# Side-chain requirements of a minibinder for a Listeria 3D domain protein

A binder for this site on the 3D domain-containing protein from Listeria had to cover nonpolar side chains while accommodating the charged groups and exposed backbone around them. Burying a nonpolar surface is generally favorable, but a polar group taken out of water needs a well-placed partner in return. No binder described here was made or assayed; structures and binding outcomes alike were computed.

Target sequence: MPNAASWQSDAEVNADKAAELEQQLAERNQEIERLKKQLSSSKVNTAPSIKTHWQTGEFTAYYPPTDVSEHAMQGNGITAQGDNLHKSQTCEGYQIVAAPPEIPFNTKLEIEVNGNVIRAIVRDRGGAIKGSKFDIALSDKSSATNFGRQSGKWRIIN

Starting minibinder, 64 residues: PRYEDYYSEEEIFNMLIKLLIKAKQGDKEALLRFILFAEGYFENGYISEETYEKLLKIAEEALR

The predicted pose of the binder on its target:
Amino acid sequence: MPNAASWQSDAEVNADKAAELEQQLAERNQEIERLKKQLSSSKVNTAPSIKTHWQTGEFTAYYPPTDVSEHAMQGNGITAQGDNLHKSQTCEGYQIVAAPPEIPFNTKLEIEVNGNVIRAIVRDRGGAIKGSKFDIALSDKSSATNFGRQSGKWRIIN
Amino acid sequence: PRYEDYYSEEEIFNMLIKLLIKAKQGDKEALLRFILFAEGYFENGYISEETYEKLLKIAEEALR
Repeated sequence: MPNAASWQSDAEVNADKAAELEQQLAERNQEIERLKKQLSSSKVNTAPSIKTHWQTGEFTAYYPPTDVSEHAMQGNGITAQGDNLHKSQTCEGYQIVAAPPEIPFNTKLEIEVNGNVIRAIVRDRGGAIKGSKFDIALSDKSSATNFGRQSGKWRIIN
Repeated sequence: PRYEDYYSEEEIFNMLIKLLIKAKQGDKEALLRFILFAEGYFENGYISEETYEKLLKIAEEALR
């Protein structure tokens, strides 16, 4: 015998989705008032040392090429923000990385790979650098090849 | 790597709203990301001051 649920119309499914979204917003409103009071009564000067939780990511490395034939894969040695990787792979003392566009330029990160923690700054993009994938700017091809492709963790710091 | 997709102001706005929706559901990490990313995109010129102020007002009202 047919199940009654298998005969729902498209209008009923759309109404259910709208009700779900409305319920999610309503469940939040009770907590919003408390947080708003905290924001109003305290200056946010005590928040600059914020770190998010660690998240899994995949890490590769790239380098400033000396041969134009490598530009398609490695870029031309100039980051999206104008850093010259032929001179330095750091910016303001942070390791330059390419990151997905969901993370704004100049966002500072901690990256943990192979037992090491790196403090990094987002200065670049890459067509293959999406999701939770990052590309670390190194000085030369040998260093980048030695780094390879590694799983690790990352978090946003301020 | 350069010459990559840049999010439009509308795409950035929608992404930040998704973070705020998660924050309203109790996801404190999403709230932290919202604050940092909205400021970062504004400071980098990827969203206008009007859009940034609108996002902050939405967040304040959503967290009221």

In the starting model, the binder's second helix supplied much of the interface. Its Phe37, Tyr41 and Asn44 lay along the target's Pro101 to Asn106 segment, while its Glu29, Leu32 and Arg33 met the stretch from Ile50 to Gln55. The binder's N-terminal loop also reached the target through Pro1, Tyr6 and Tyr7. Each mutant was derived from, and compared with, the best design up to that point, termed the baseline.

## 1. F37L

With F37L, predicted binding came out far weaker than for the baseline. In the binder's second helix, Phe37 had rested against the target's Ile103, Pro104 and Ile156. The mutant could not be placed reliably, leaving its contacts unknown. Leucine is hydrophobic but smaller and branched, which suggested that this patch required a particular shape as well as nonpolar character. Phe37 was retained.

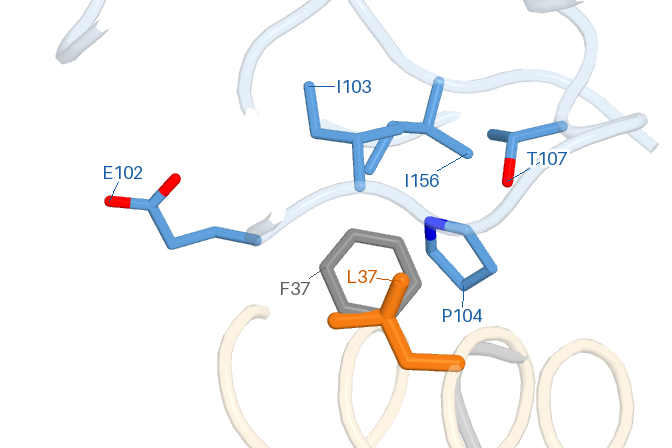
F37L laid onto the earlier pose near target Ile103, Pro104 and Ile156, with the old side chain gray, the new one orange and target residues blue. Throughout, dashed lines are the polar contacts of just the one model drawn; only those that persist from model to model count as bonds in the text.

## 2. G40S

For G40S, the predicted outcome was a loss of affinity. Gly40, about a turn further along the same helix, had only grazed the target's Pro104, and no dependable pose emerged with serine. The absence of a side chain may have been what let the helix approach the target closely. The starting design remained the baseline.

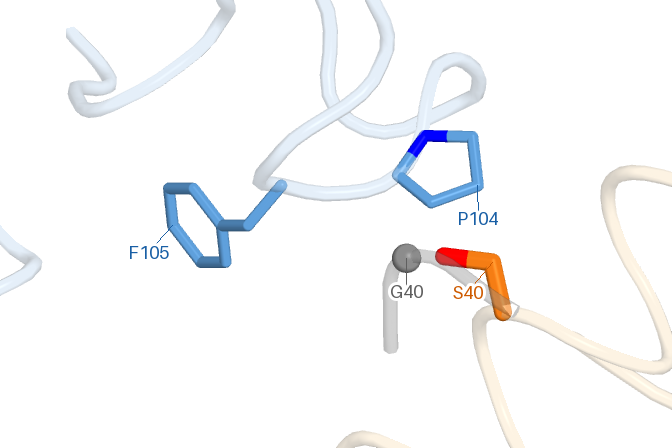
G40S beside target Pro104 and Phe105.

## 3. F37N

Following F37N, the modelled complex was far less stable. The ring that had covered the target's Ile103, Pro104 and Ile156 gave way to a short polar amide, and the binding geometry became uncertain. Asparagine probably shared leucine's poor fit while adding the cost of burying a polar group among hydrocarbons. The substitution was discarded.

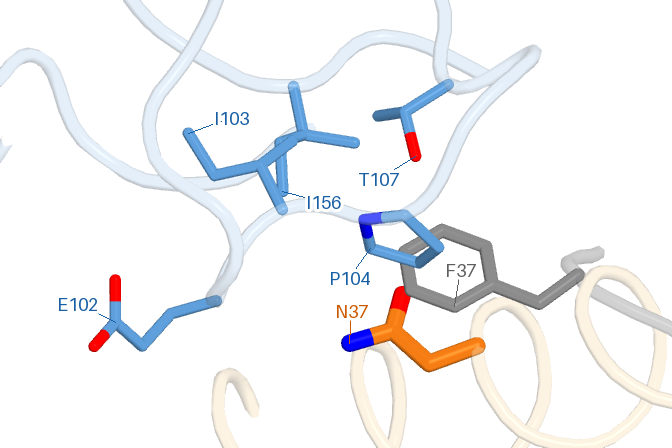
F37N with target Ile103, Pro104 and Ile156.

## 4. E4R

With E4R, binding was predicted to be stronger than for the baseline. Glu4, in the N-terminal loop, had made only glancing contact with the target's Arg125 and Gly127. Arginine formed a salt bridge with the target's Asp124, hydrogen-bonded to the backbone of Ile78, and lay against Ala80 and Arg125. Its positive charge and long reach plausibly suited a site offering a carboxylate and exposed backbone.

The pose also shifted, bringing binder Pro1 against target Arg125 and binder Arg2 against target Ala72, while binder Tyr3 gained a main-chain hydrogen bond with target Gly127. E4R was carried forward.

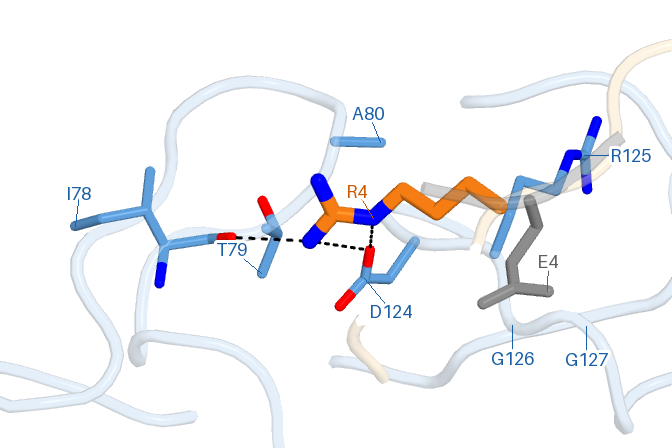
E4R, with the old binder laid onto the new pose, near target Ile78, Ala80, Asp124 and Arg125.

## 5. Q25A

For Q25A, the prediction was essentially no change in affinity. Neither glutamine nor alanine at this position in the first helix kept up any contact with the target. Although the pose shifted, the amide appeared dispensable. The baseline kept Gln25.

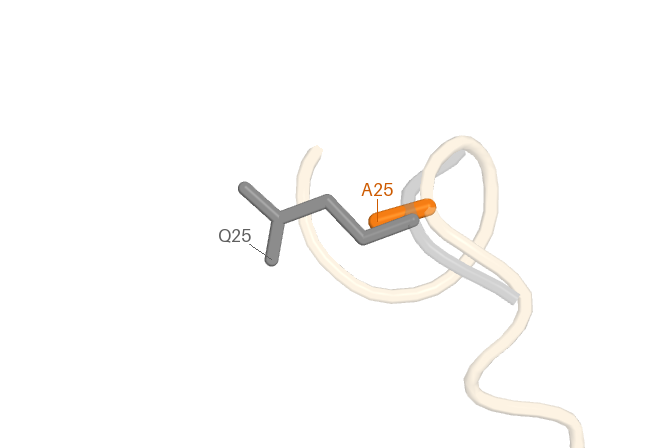
Q25A, with the old binder laid onto the new pose and no target residue close enough to draw.

## 6. R4S

Following R4S, the complex was predicted to be much less stable. Serine made no lasting contact, forfeiting the arginine's interactions with the target's Asp124, Ile78, Ala80 and Arg125. As the pose shifted, binder Pro1 left target Tyr62 and Gly126, and binder Arg2 left target Ala72. New packing of binder Leu56 and Glu60 against target Leu39 and Leu35, respectively, did not compensate. Arg4 thus seemed to anchor the surrounding loop, and it was kept.

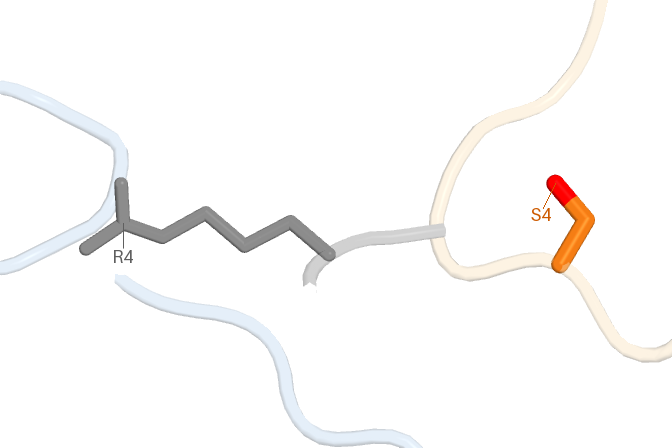
R4S, with the old binder superimposed on the new pose and no target residue within drawing range.

## 7. N44W

With N44W, computed binding was far weaker than for the baseline. Asn44, in the second helix, had hydrogen-bonded to the target's Asn106 and to the backbone of Phe105. The mutant yielded no trustworthy pose. An indole cannot reproduce the donor and acceptor pairing of a compact amide, and its bulk may also have obstructed the approach. Asn44 stayed.

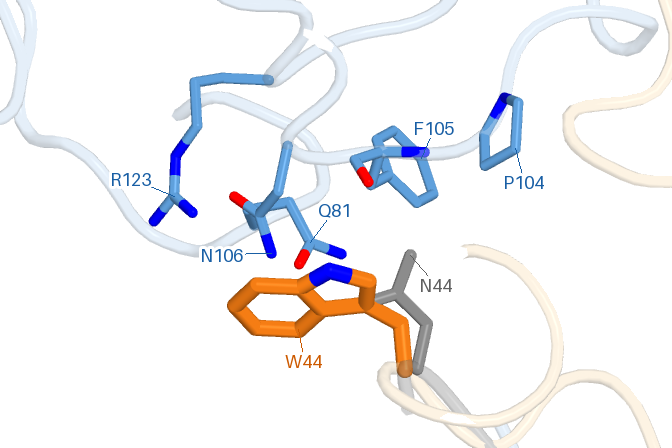
N44W laid onto the earlier pose near target Pro104, Phe105 and Asn106.

## 8. A23L

For A23L, the predicted outcome was a large loss of affinity. Neither residue at this first-helix position contacted the target consistently, yet the pose shifted and binder Ile17 lost its packing against target Leu21. These contacts did not clearly explain so large an effect, although the bigger side chain may have disturbed the binder's own helix packing. The baseline was unchanged.

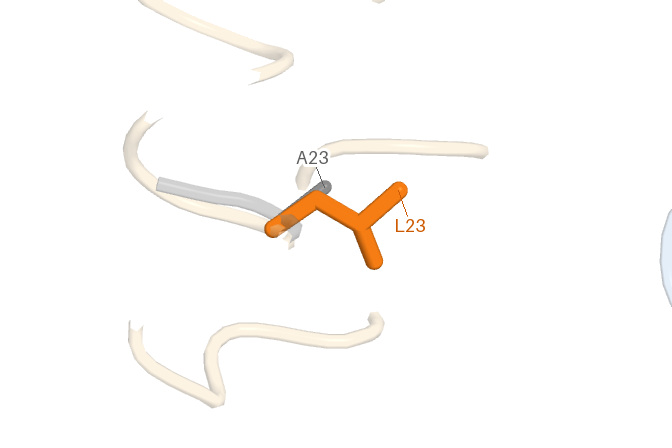
A23L, with the old binder laid onto the new pose and no target residue near enough to show.

## 9. Y6A

Following Y6A, the modelled complex was less stable. Tyr6, in the N-terminal loop, had lain against the target's Phe105 and Arg125, whereas alanine engaged neither. The pose shifted, and the contacts that binder Pro1, Arg2 and Tyr3 had gained with E4R disappeared. The ring, a suitable partner for both aromatic and arginine side chains, probably helped to position the loop. Tyr6 was retained.

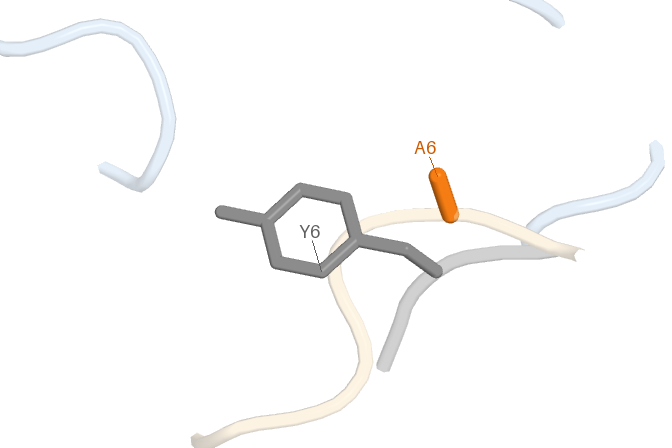
Y6A, with the old binder overlaid on the new pose and no target residue close enough to include.

## 10. G40W

With G40W, predicted binding came out far weaker than for the baseline. Glycine had sat just within reach of the target's Pro104, and with tryptophan the binder could not be positioned with confidence. The penalty was larger in kind than that seen with serine, consistent with a tight space in which added bulk was increasingly costly. Gly40 was kept.

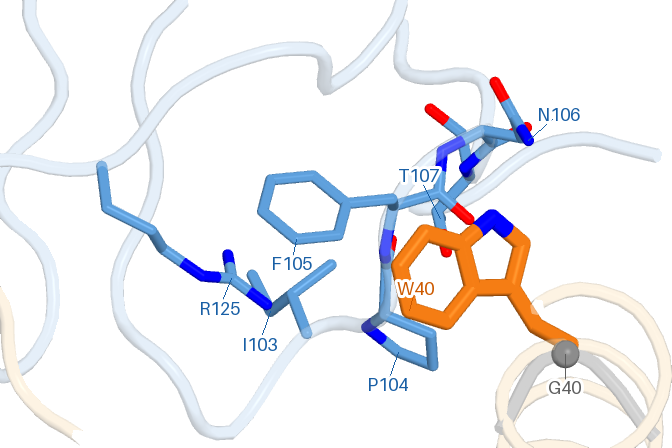
G40W laid onto the earlier pose near target Ile103, Pro104, Phe105 and Asn106.

## 11. F37W

For F37W, the computed outcome was a large loss of affinity. No reliable pose showed how tryptophan might replace phenylalanine against the target's Ile103, Pro104 and Ile156. Aromaticity was apparently insufficient: smaller, polar and larger replacements had all fared badly, pointing to a close steric match with the phenyl ring. The baseline still carried E4R alone.

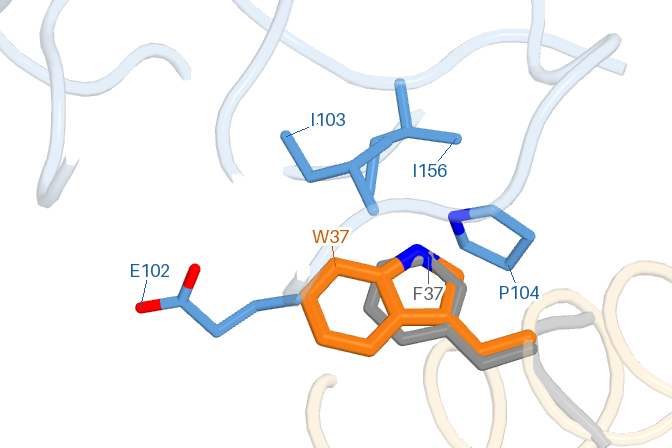
F37W laid onto the earlier pose beside target Glu102, Ile103, Pro104 and Ile156.

## 12. E29D

Following E29D, the complex was predicted to be far more stable. At this position in the second helix, aspartate did what glutamate had done, packing against the target's Thr52 and His53 and hydrogen-bonding to both the backbone and side chain of His53. The contacts therefore did not explain the gain. One possibility was that the shorter side chain gave up less conformational freedom in making the same bonds.

Binder Ile17 lost contact with target Leu21, as it had with A23L, so that contact was a poor guide to either outcome. E29D joined E4R in the baseline.

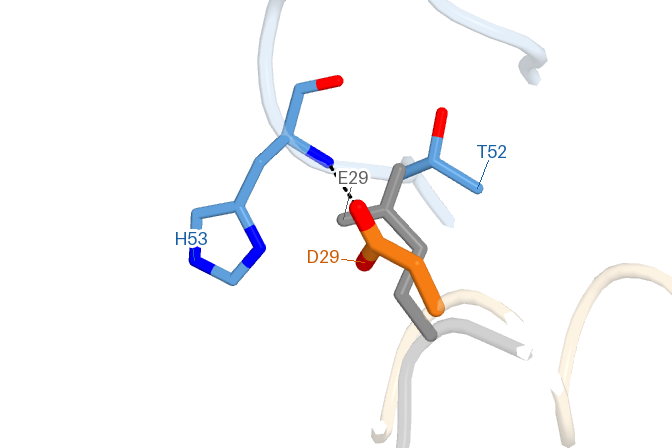
E29D, with the old binder laid onto the new pose, beside target Thr52 and His53.

## 13. Y7F

With Y7F, modelled binding was weaker than for the baseline. Both rings at this loop position lay against the target's Pro101 and Glu102, but the mutant adopted a different pose. The tyrosine had hydrogen-bonded to Glu102 in the starting design, so its hydroxyl may have helped orient the binder. That bond was not evident in the current baseline, however, which left the explanation tentative. Tyr7 stayed.

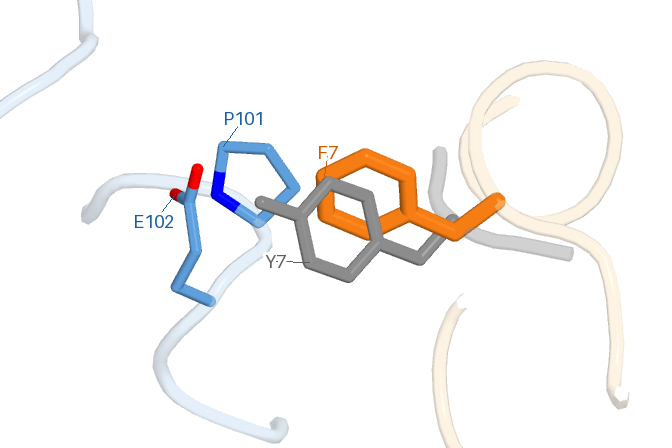
Y7F, with the old binder laid onto the new pose, beside target Pro101 and Glu102.

## 14. R2P

For R2P, the predicted outcome was a gain of affinity. Arg2, in the N-terminal loop, had touched the target's Ala72 and shared a main-chain hydrogen bond with Gly127. Proline preserved these interactions and extended the packing to the target's Met73, Gln74 and Gly75, while binder Pro1 gained contact with target Ala98. The compact ring probably fitted this target loop better, and it may also have stiffened the binder's terminus. R2P was carried forward.

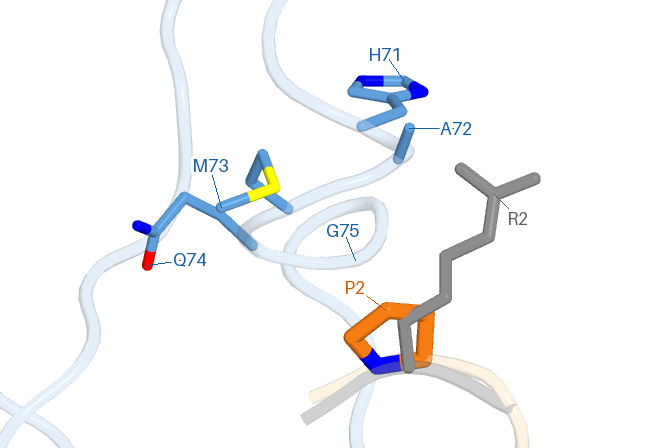
R2P alongside target His71, Ala72, Met73, Gln74 and Gly75.

## 15. N14D

Following N14D, the modelled complex was about equally stable. Neither the amide nor the carboxylate at this first-helix position engaged the target persistently, so the added negative charge presumably had little to act on. The baseline kept Asn14.

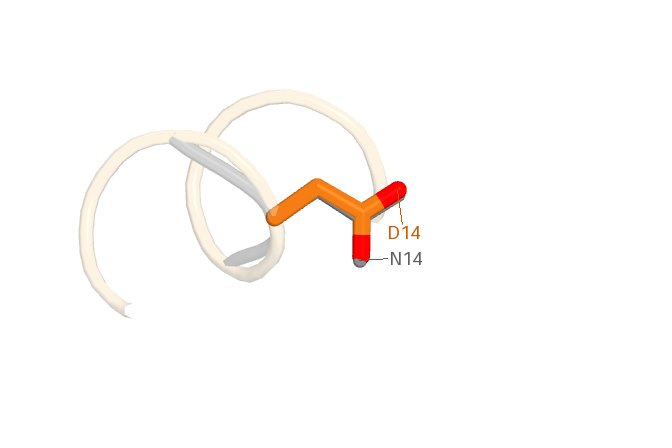
N14D, with the old binder laid onto the new pose and no target residue near enough to draw.

## 16. E61F

With E61F, predicted binding came out about equal to that of the baseline. Glu61, in the third helix, had brushed the target's Leu25. The pose shifted, and phenylalanine found no steady partner, suggesting that extra hydrophobic surface offered little unless it was held against the target. The substitution was not adopted.

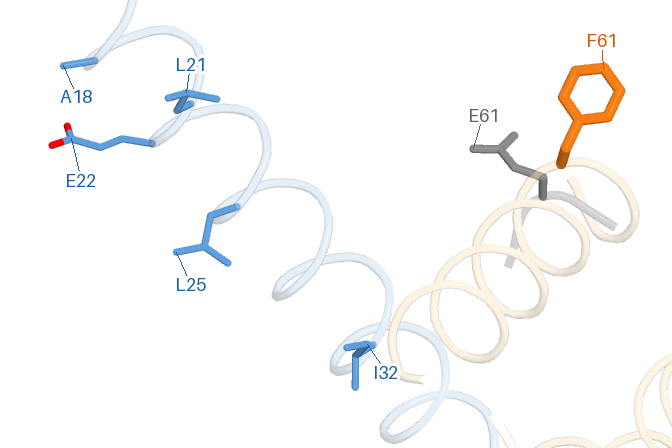
E61F with target Ala18, Leu21, Glu22, Leu25 and Ile32.

## The final design and the preferences of the site

The best design overall was R2P+E4R+E29D. It was predicted to bind far more strongly than the starting minibinder, and its interface was modelled with confidence.

Final sequence: PPYRDYYSEEEIFNMLIKLLIKAKQGDKDALLRFILFAEGYFENGYISEETYEKLLKIAEEALR

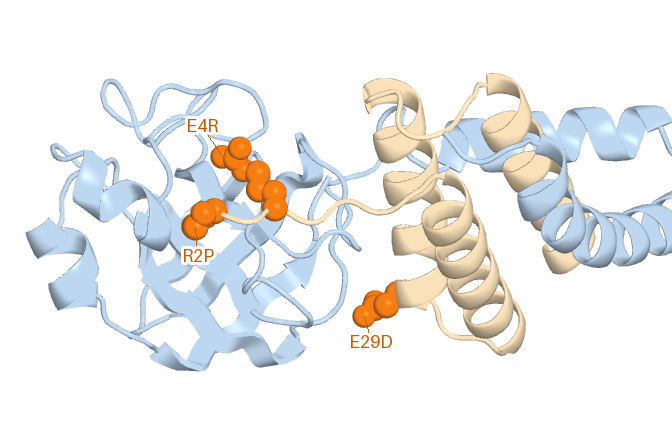
The whole final complex, with the target pale blue, the binder pale orange and the side chains of R2P+E4R+E29D as orange spheres.

The predictions favored a binder that held the target with both its N-terminal loop and its second helix. In the loop, they preferred a compact proline at position 2 against the target's Ala72 to Gly75, and a long, cationic arginine at position 4 to reach the target's Asp124. Tyrosine was preferred over alanine at position 6, beside target Phe105 and Arg125, and over phenylalanine at position 7, where it hydrogen-bonded to target Glu102 in the final model.

In the second helix, the predictions favored the short carboxylate of Asp29 at the target's His53, the phenyl ring of Phe37 on the nonpolar patch, glycine at position 40, and the small amide of Asn44. Binder Arg33 and Tyr41 also made hydrogen bonds across the interface, although neither was varied.

The changes to avoid, on these predictions, were resizing residue 37, adding bulk at binder positions 23, 40 or 44, and trimming the loop side chains at 4, 6 or 7. The substitutions tried at 14, 25 and 61 made little computed difference. Throughout, the modelled site appeared to reward side chains of closely matched length, shape and charge more than added hydrophobic surface.